A surface crowded with arginine and lysine, yet interrupted by greasy side chains, poses a chemical problem: a binder has to accommodate the charges while covering the nonpolar patches between them. The bacterial regulatory protein GemA offers such a site, and its partner here is a 69-residue helical minibinder. All structures, and all verdicts on whether a change helps, hurts or preserves binding, come from computation rather than measurement.

The target sequence is: MAFNTRRSLLAKVHIAKKDLGLDDAAYRAILARHGVESSSKLDLKGLEKLLTHMEKLGWESTPKQAKPRINAEHITIPDRDPHVRQKRYALALAKALGWSLVGLQKRIKQQFGIENILWLNDQASLQTLIKDMTNRCRKKGIDPSPDKTGAA

The binder starts as: SSDDEEYADLEPADRAYVKLMMAYVNGDDNYGGVSPDDLRALMADEGVSSFEEIIAQIEEDYNKYIAPQ

This is the structural model for those sequences.
């Protein structure tokens, strides 16, 4: 059951903010005209009125575009991630082992209770994951060293 | 930092949903920087136990409410 129309309208407001190129100050000025400092304070009717205002500012609800969607088979570890090297290494090892990203994420969920490698931040768990994967590489005759995995 | 401040006023589940929908629309491979705590709040609100179910809900909601054409 699709209960959360309000949550979808909240997302629509943030899409519109980005599409209109509004900086934070401009966005807050629009919110102030609606009597709020944050879209979180608006009910369904208030969000609909805000979206109508944003449409009058030139926002057009975008038809489906040929952009990549969230893809369970592709992920980027941000440079600022505190475990970026280990996470990228694990992704390279999975590729070398022929594991799909979905397969890797299912393993992480089963073994550590974590939904996605982006959120596997326990250092001991990351070490265990990498050790298991390097052992599997060695059993298959694959050189698991960081210089050899994913370098091609 | 200003993107994080933009979403700071949202409840955790709302913040996760908005960030995931924004990532979906923009094709962002890091899921919009959604935190695990916010994701778990959204999963609890939706009564689901898997991230894949949340992603499926994002796609369905996009097709119904964001770009219904």
């Amino acid at each position: 059951m699709a209960f959360n129309t309000r949550r979808s309208l909240l997302a629509k407001v943030h899409i519109a903010k980005k599409d209109l190129g509004l900086d934070d100050a401009a966005y807050r000025a629009i919110l102030a005209r609606h009597g709020v400092e944050s879209s979180s304070k608006l009910d369904l009717k208030g969000l609909e009125k805000l979206l109508t205002h944003m449409e009058k500012l030139g926002w057009e609800s975008t038809p489906k575009q040929a952009k990549p969607r969230i893809n369970a088979e592709h992920i980027t570890i941000p440079d600022r991630d505190p475990h970026v090297r280990q996470k990228r290494y694990a992704l390279a090892l999975a590729k070398a082992l022929g594991w799909s990203l979905v397969g890797l994420q299912k393993r992480i969920k089963q073994q550590f209770g974590i939904e996605n490698i982006l959120w596997l931040n326990d250092q001991a768990s990351l070490q265990t994951l990498i050790k298991d994967m390097t052992n599997r590489c060695r059993k298959k005759g694959i050189d698991p060293s960081p210089d050899k995995t994913g370098a091609a | 930092s200003s993107d994080d401040e933009e979403y700071a006023d949202l409840e955790p589940a709302d913040r996760a949903y908005v960030k995931l929908m924004m990532a979906y629309v923009n094709g962002d491979d890091n899921y919009g920087g959604v935190s695990p705590d916010d994701l778990r709040a959204l999963m609890a609100d939706e009564g689901v136990s898997s991230f894949e179910e949340i992603i499926a809900q994002i796609e369905e909601d996009y097709n119904k409410y964001i770009a219904p054409q």

At the outset, the binder's second helix lies along the target helix running from Arg6 to Lys18, while its later loops and helices reach the target's Ile70 and Trp119. Each mutant is made from the working design, the best so far, and compared with it.

Is Ala13 to Met likely to make the binder stickier? No, predicted binding is about the same. In the second helix, alanine only grazes the target's Arg7, whereas methionine rests against it. The added contact brings no clear benefit, and alanine stays.

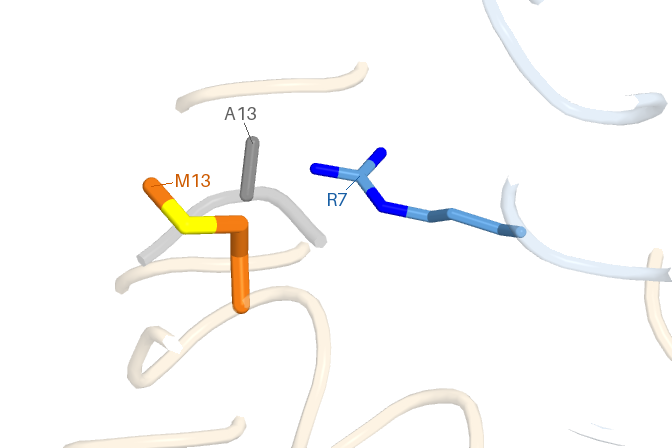
Ala13 to Met beside the target's Arg7, with the old side chain gray, the new one orange and target residues blue. These views use one predicted model apiece and draw its polar contacts as dashes; the text follows the consensus of the predictions, so the two can differ.

How does Met43 to Asp compare with the working design? It probably matches it. This third-helix position trades contact with the target's Glu115 for contact with its Trp119, while the binder's Val34 loses a backbone hydrogen bond to that tryptophan. Methionine appears dispensable, but remains for want of a gain.

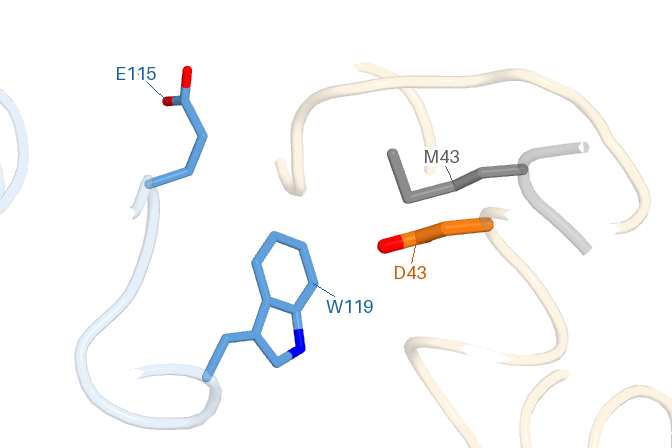
Met43 to Asp, with the target's Glu115 and Trp119.

Would the binder bind better or worse after Glu11 to Asp? Better, the prediction says. Glutamate, in the loop before the second helix, has no lasting contact with the target. Aspartate settles against the target's Ser40 and forms a hydrogen bond with it involving the backbone. Since the charge is unchanged, the shorter side chain probably lets the loop sit more snugly. This mutant becomes the working design.

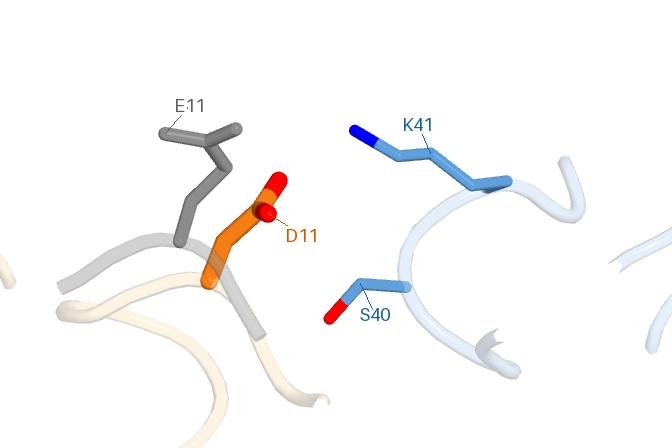
Glu11 to Asp near the target's Ser40 and Lys41.

Does a mutant combining Asp11 to Pro with Arg40 to Leu gain or lose affinity? It is predicted to lose affinity. Proline still touches the target's Ser40, but the hydrogen bond is gone, as might be expected of a residue with no backbone NH. In the third helix, leucine gives up arginine's salt bridge to the target's Glu115 and its hydrogen bond to the Gly113 backbone. The binder also shifts position. Either change could be responsible, and neither is kept.

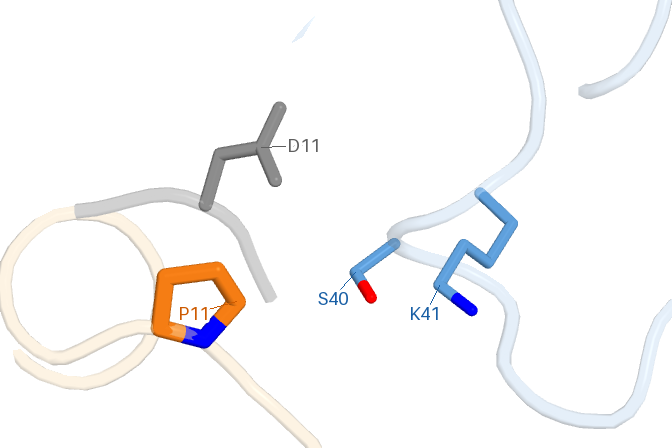
Asp11 to Pro, with the target's Ser40 and Lys41.

What happens to binding with Met22 to Tyr and Tyr31 to Phe? Modelled binding decreases. In the second helix, methionine covers the target's His14, Ile15 and Lys18, while the stiffer tyrosine misses His14. In the following loop, phenylalanine retains the target's Ile70 and Leu118 but loses Ile75 and Asn116. Both positions cover less of the target, a plausible cause that cannot be pinned on either, and both revert.

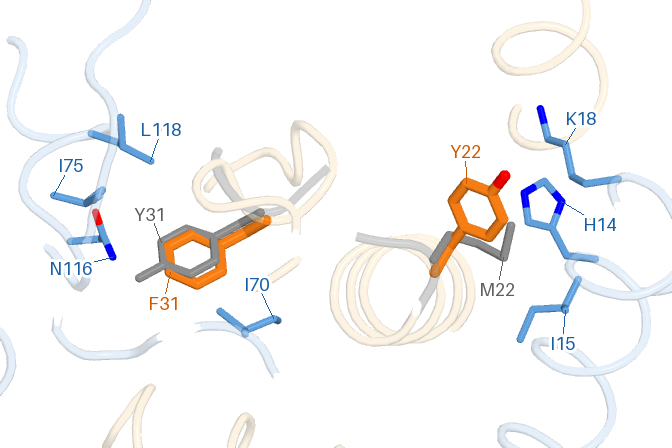
Met22 to Tyr and Tyr31 to Phe among the target's His14, Ile15, Lys18, Ile70, Ile75, Asn116 and Leu118.

Is Val25 to Ile likely to make the binder stickier? No, it is likely unchanged. The extra carbon turns a glancing touch between the second helix and the target's Ile15 into proper packing. Meanwhile, the binder's Asp9 loses its salt bridge to the target's Arg28. With no net gain, valine stays.

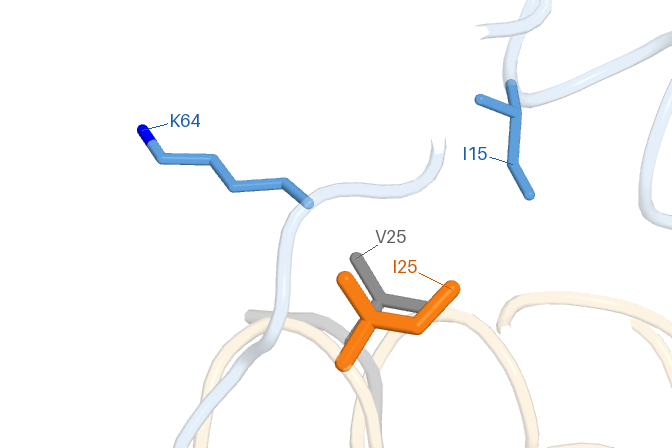
Val25 to Ile near the target's Ile15 and Lys64.

How does Asp28 to Glu measure up? It probably matches the working design. This loop aspartate only brushes the target's Ile70, and glutamate finds no consistent partner, so little seems to be at stake for the side chain itself. The mutant is set aside.

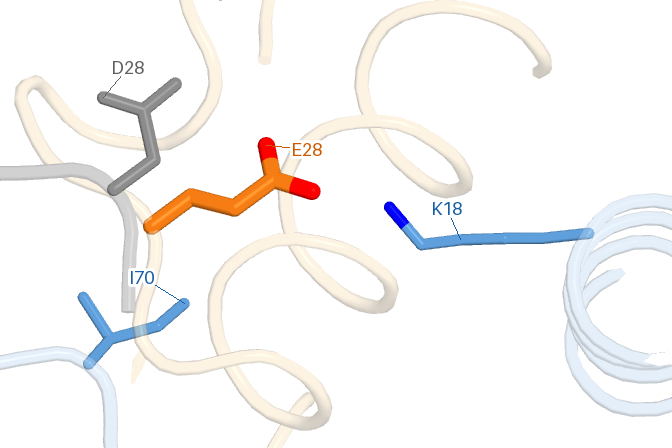
Asp28 to Glu, with the target's Lys18 and Ile70.

Would binding be better or worse after Val18 to Asp? Worse, by the computed result. Valine, midway along the second helix, fits against the target's Leu10 and His14. Aspartate touches Ala11 and hydrogen-bonds to His14, but leaves Leu10. One likely explanation is that the new bond cannot repay the cost of stripping water from a carboxylate in a largely nonpolar spot. Valine is retained.

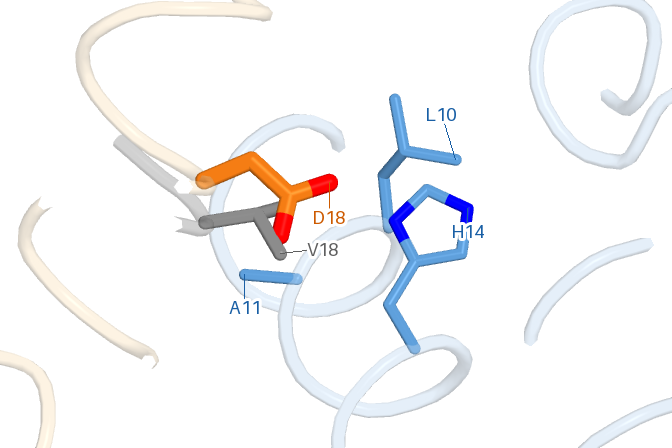
Val18 to Asp against the target's Leu10, Ala11 and His14.

Does the Glu52 to Thr mutant gain or lose affinity? Neither; predicted affinity is conserved. Both side chains, on the fourth helix, lie against the target's Ala72 and Val102, which suggests that this contact does not need a charge. The working design keeps glutamate.

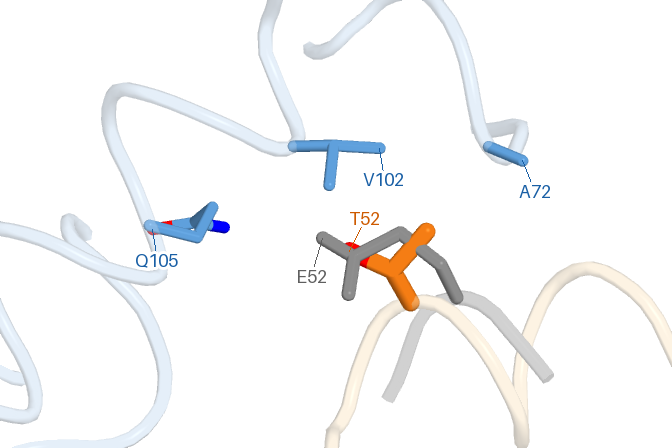
Glu52 to Thr near the target's Ala72, Val102 and Gln105.

What happens if Asp14 changes to Asn? Binding is expected to decrease. Near the start of the second helix, aspartate forms salt bridges with the target's Arg6 and Arg7 and a hydrogen bond with its Ser40. Asparagine still touches the target's Leu10, but of those polar links only a hydrogen bond to Arg7 remains. The two side chains are nearly the same shape, so the missing charge is the probable cause. Aspartate stays.

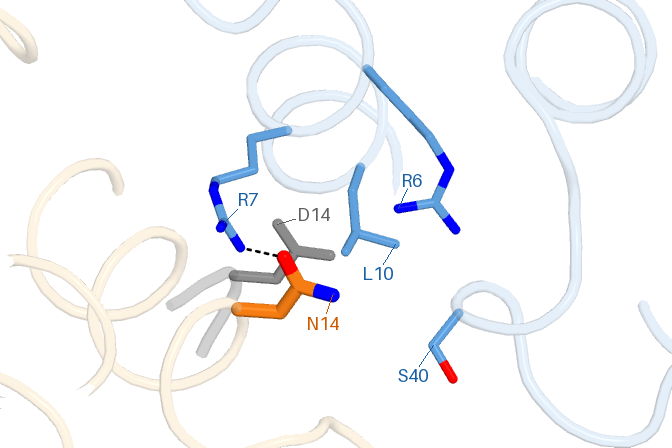
Asp14 to Asn, with the target's Arg6, Arg7, Leu10 and Ser40.

Are Leu10 to Tyr and Tyr62 to Lys together likely to make the binder stickier? No, likely less sticky. The binder's loop leucine lies on the target's His14, while tyrosine hydrogen-bonds to His14 and Ser39 and touches the target's Leu10 and Ser40. Position 62, in the fourth helix, has no regular target contact before or after. These contacts do not explain the decline, and the pair is dropped with the blame unassigned.

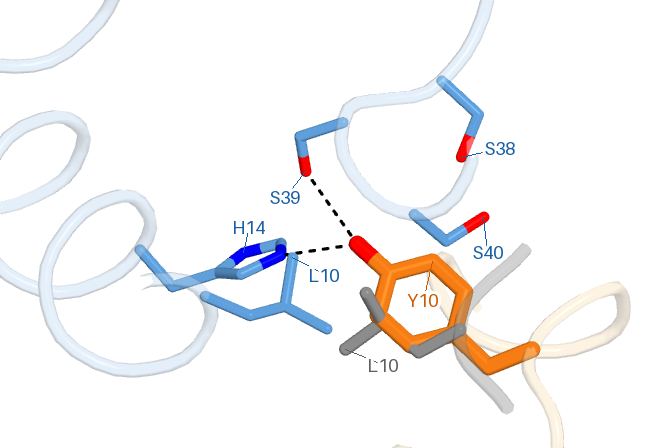
Leu10 to Tyr among the target's Leu10, His14, Ser38, Ser39 and Ser40.

How does Pro36 to Asp compare with the working design? It probably performs about as well. At the start of the third helix, either residue leans on the target's Trp119, so the proline ring seems unnecessary for that contact. The change is not adopted.

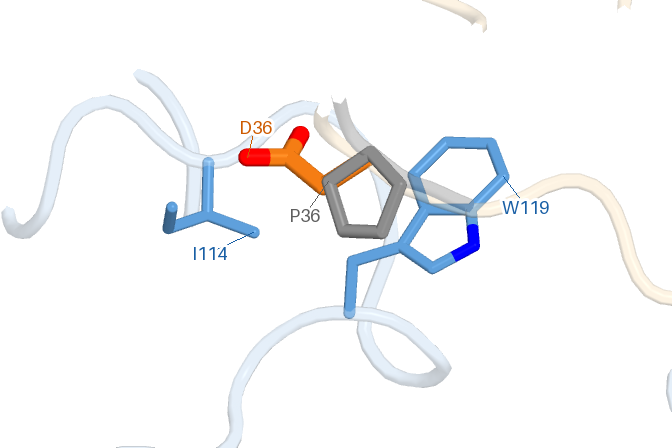
Pro36 to Asp beside the target's Ile114 and Trp119.

Would the binder bind better or worse after Leu42 to Gln? Worse, according to the prediction. This third-helix leucine packs against the target's Arg7, whereas glutamine only skims Arg7 and Phe3. Arginine has a hydrocarbon stalk beneath its charged tip, and a nonpolar neighbor probably suits that stalk better. Leucine is kept.

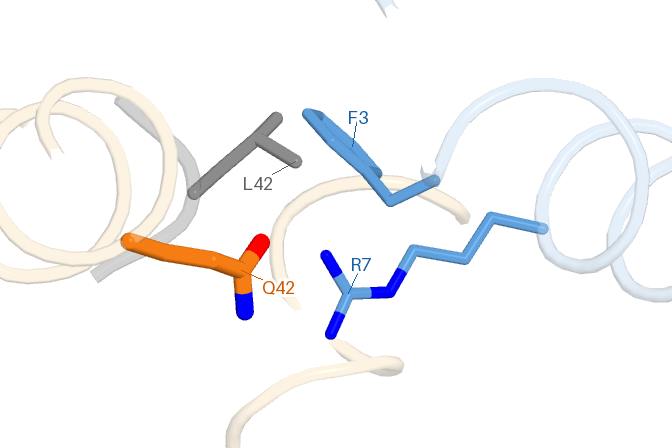
Leu42 to Gln near the target's Phe3 and Arg7, with the old binder laid onto the new pose.

Does a mutant carrying Asp9 to Pro and Asn26 to Ala gain or lose affinity? It loses affinity in the model. The loop aspartate has a salt bridge to the target's Arg28 and hydrogen bonds to its Ser38, while proline merely touches Ser38. At the end of the second helix, asparagine has no stable contact and alanine scarcely reaches the target's Gln65. The binder shifts, and its Asp11 and Asp14 lose their bonds to the target's Ser40. A disturbed loop is a reasonable suspect, though neither change is tested alone. Both are discarded.

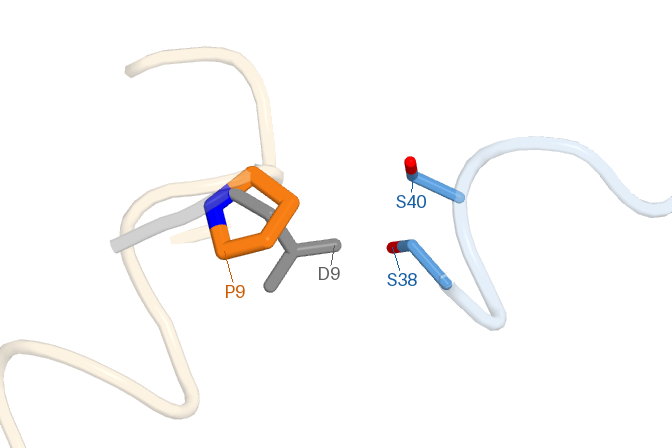
Asp9 to Pro near the target's Ser38 and Ser40, with the old binder laid onto the new pose.

What happens with Tyr24 to Leu plus Tyr65 to Gln? Computed binding stays about level. In the second helix, leucine keeps tyrosine's contacts with the target's Arg69 and Ile70 and adds Pro68. In the fourth, glutamine gives up packing on the target's Phe3, Asn4, Thr5 and Ser8 and a backbone hydrogen bond to Lys12, making one to Asn4 instead. The binder moves as well. The rings may be replaceable, or the effects may cancel; both tyrosines remain.

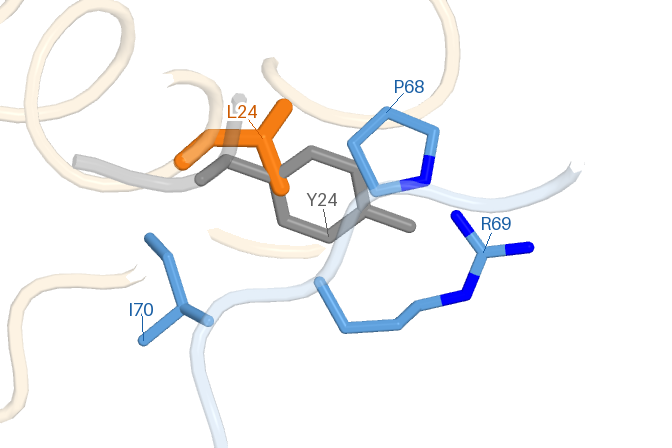
Tyr24 to Leu against the target's Pro68, Arg69 and Ile70.

Is Tyr17 to Phe likely to make the binder stickier? No, likely unchanged. The second-helix ring still lies on the target's Arg7 and now also meets its Asn4 and Ser8. The hydroxyl therefore seems optional, although tyrosine stays in the working design.

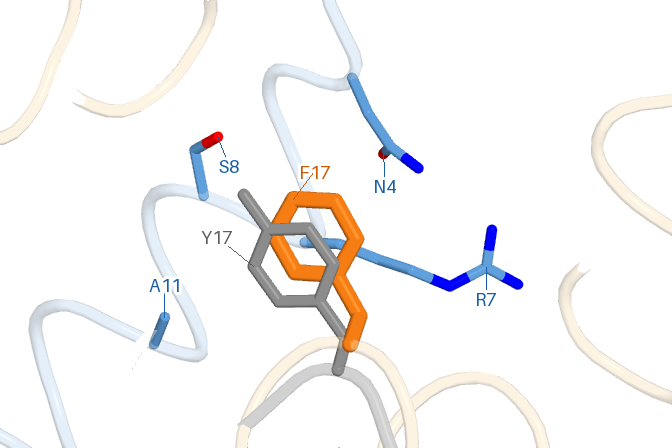
Tyr17 to Phe, with the target's Asn4, Arg7, Ser8 and Ala11.

How does Val34 to Phe fare against the working design? It probably matches it. The loop loses its backbone hydrogen bond to the target's Trp119, and the new ring makes only passing contact with the target's Arg80 and Leu118. The extra bulk apparently finds little to fill, and valine remains.

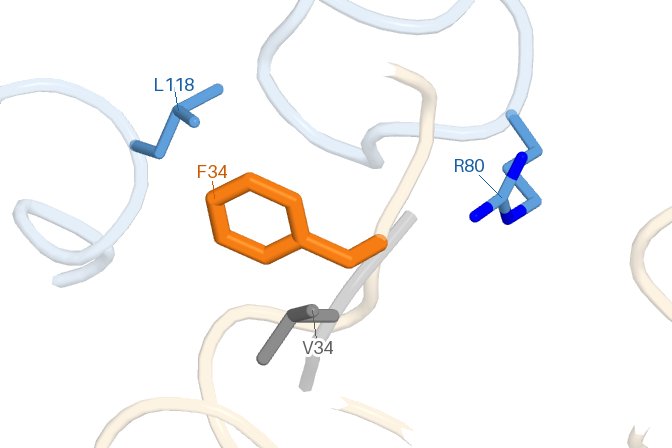
Val34 to Phe near the target's Arg80 and Leu118.

Would the binder bind better or worse with both Asp28 to Glu and Pro36 to Glu? Better, as modelled. Position 28 moves from brushing the target's Ile70 to brushing its Lys18, and Glu36 rests on Trp119 as proline did. Elsewhere, the binder's Tyr24 gains a backbone hydrogen bond to the target's Gln65, while its Asp29 loses bonds to His74 and Thr76. Asp28 to Glu made no clear difference alone, which points to Glu36 or the combination. Added negative charge may suit this basic target, but Asp36 supplied that without benefit, so the reason remains uncertain. Both changes are carried forward.

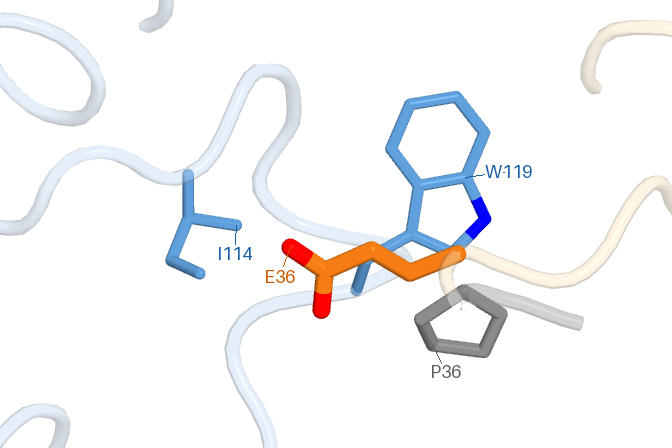
Pro36 to Glu beside the target's Ile114 and Trp119.

That mutant is the best overall. It differs from the start by Glu11 to Asp, Asp28 to Glu and Pro36 to Glu, and is predicted to bind far better, with a confidently modelled interface.

Its sequence is: SSDDEEYADLDPADRAYVKLMMAYVNGEDNYGGVSEDDLRALMADEGVSSFEEIIAQIEEDYNKYIAPQ

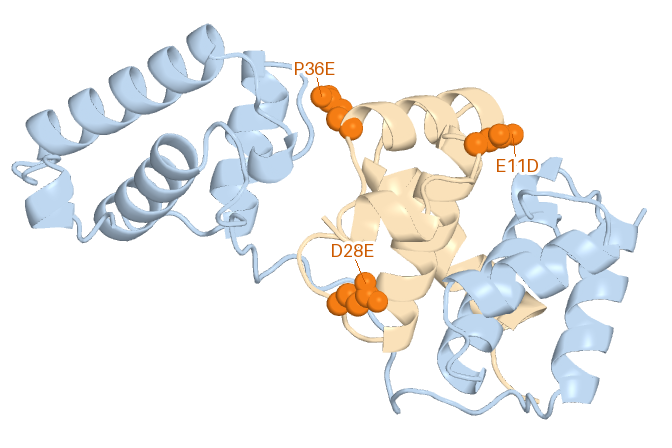
The whole final complex, with the target pale blue, the binder pale orange and the side chains that differ from the start as orange spheres.

For this target, the predictions favor acidic side chains placed precisely and supported by nonpolar packing. The binder's position 14 calls for a negative charge facing the target's Arg6 and Arg7, with Asp45 and Glu46 also pairing with Arg7. Position 11 does better with aspartate than glutamate; in the final model it holds the target's Ser40 and forms a salt bridge to Lys41, while the binder's Asp9 holds Ser38. Position 18 suits a compact hydrophobic residue against the target's Leu10, Ala11 and His14, and position 42 suits leucine against Arg7. At position 17, either ring tested serves. Glu36 on the target's Trp119 is favored in company with Glu28, and the binder's Met22 and Tyr31, which cover the target's isoleucines, are worth keeping on the evidence of their joint replacement.

The predictions argue against neutralizing position 14, charging position 18 or making position 42 polar. More tentatively, since each came with a second change, they discourage proline at 9 or 11 and tyrosine at 10. Extra bulk at 13, 25 or 34 is tolerated but brings no predicted gain.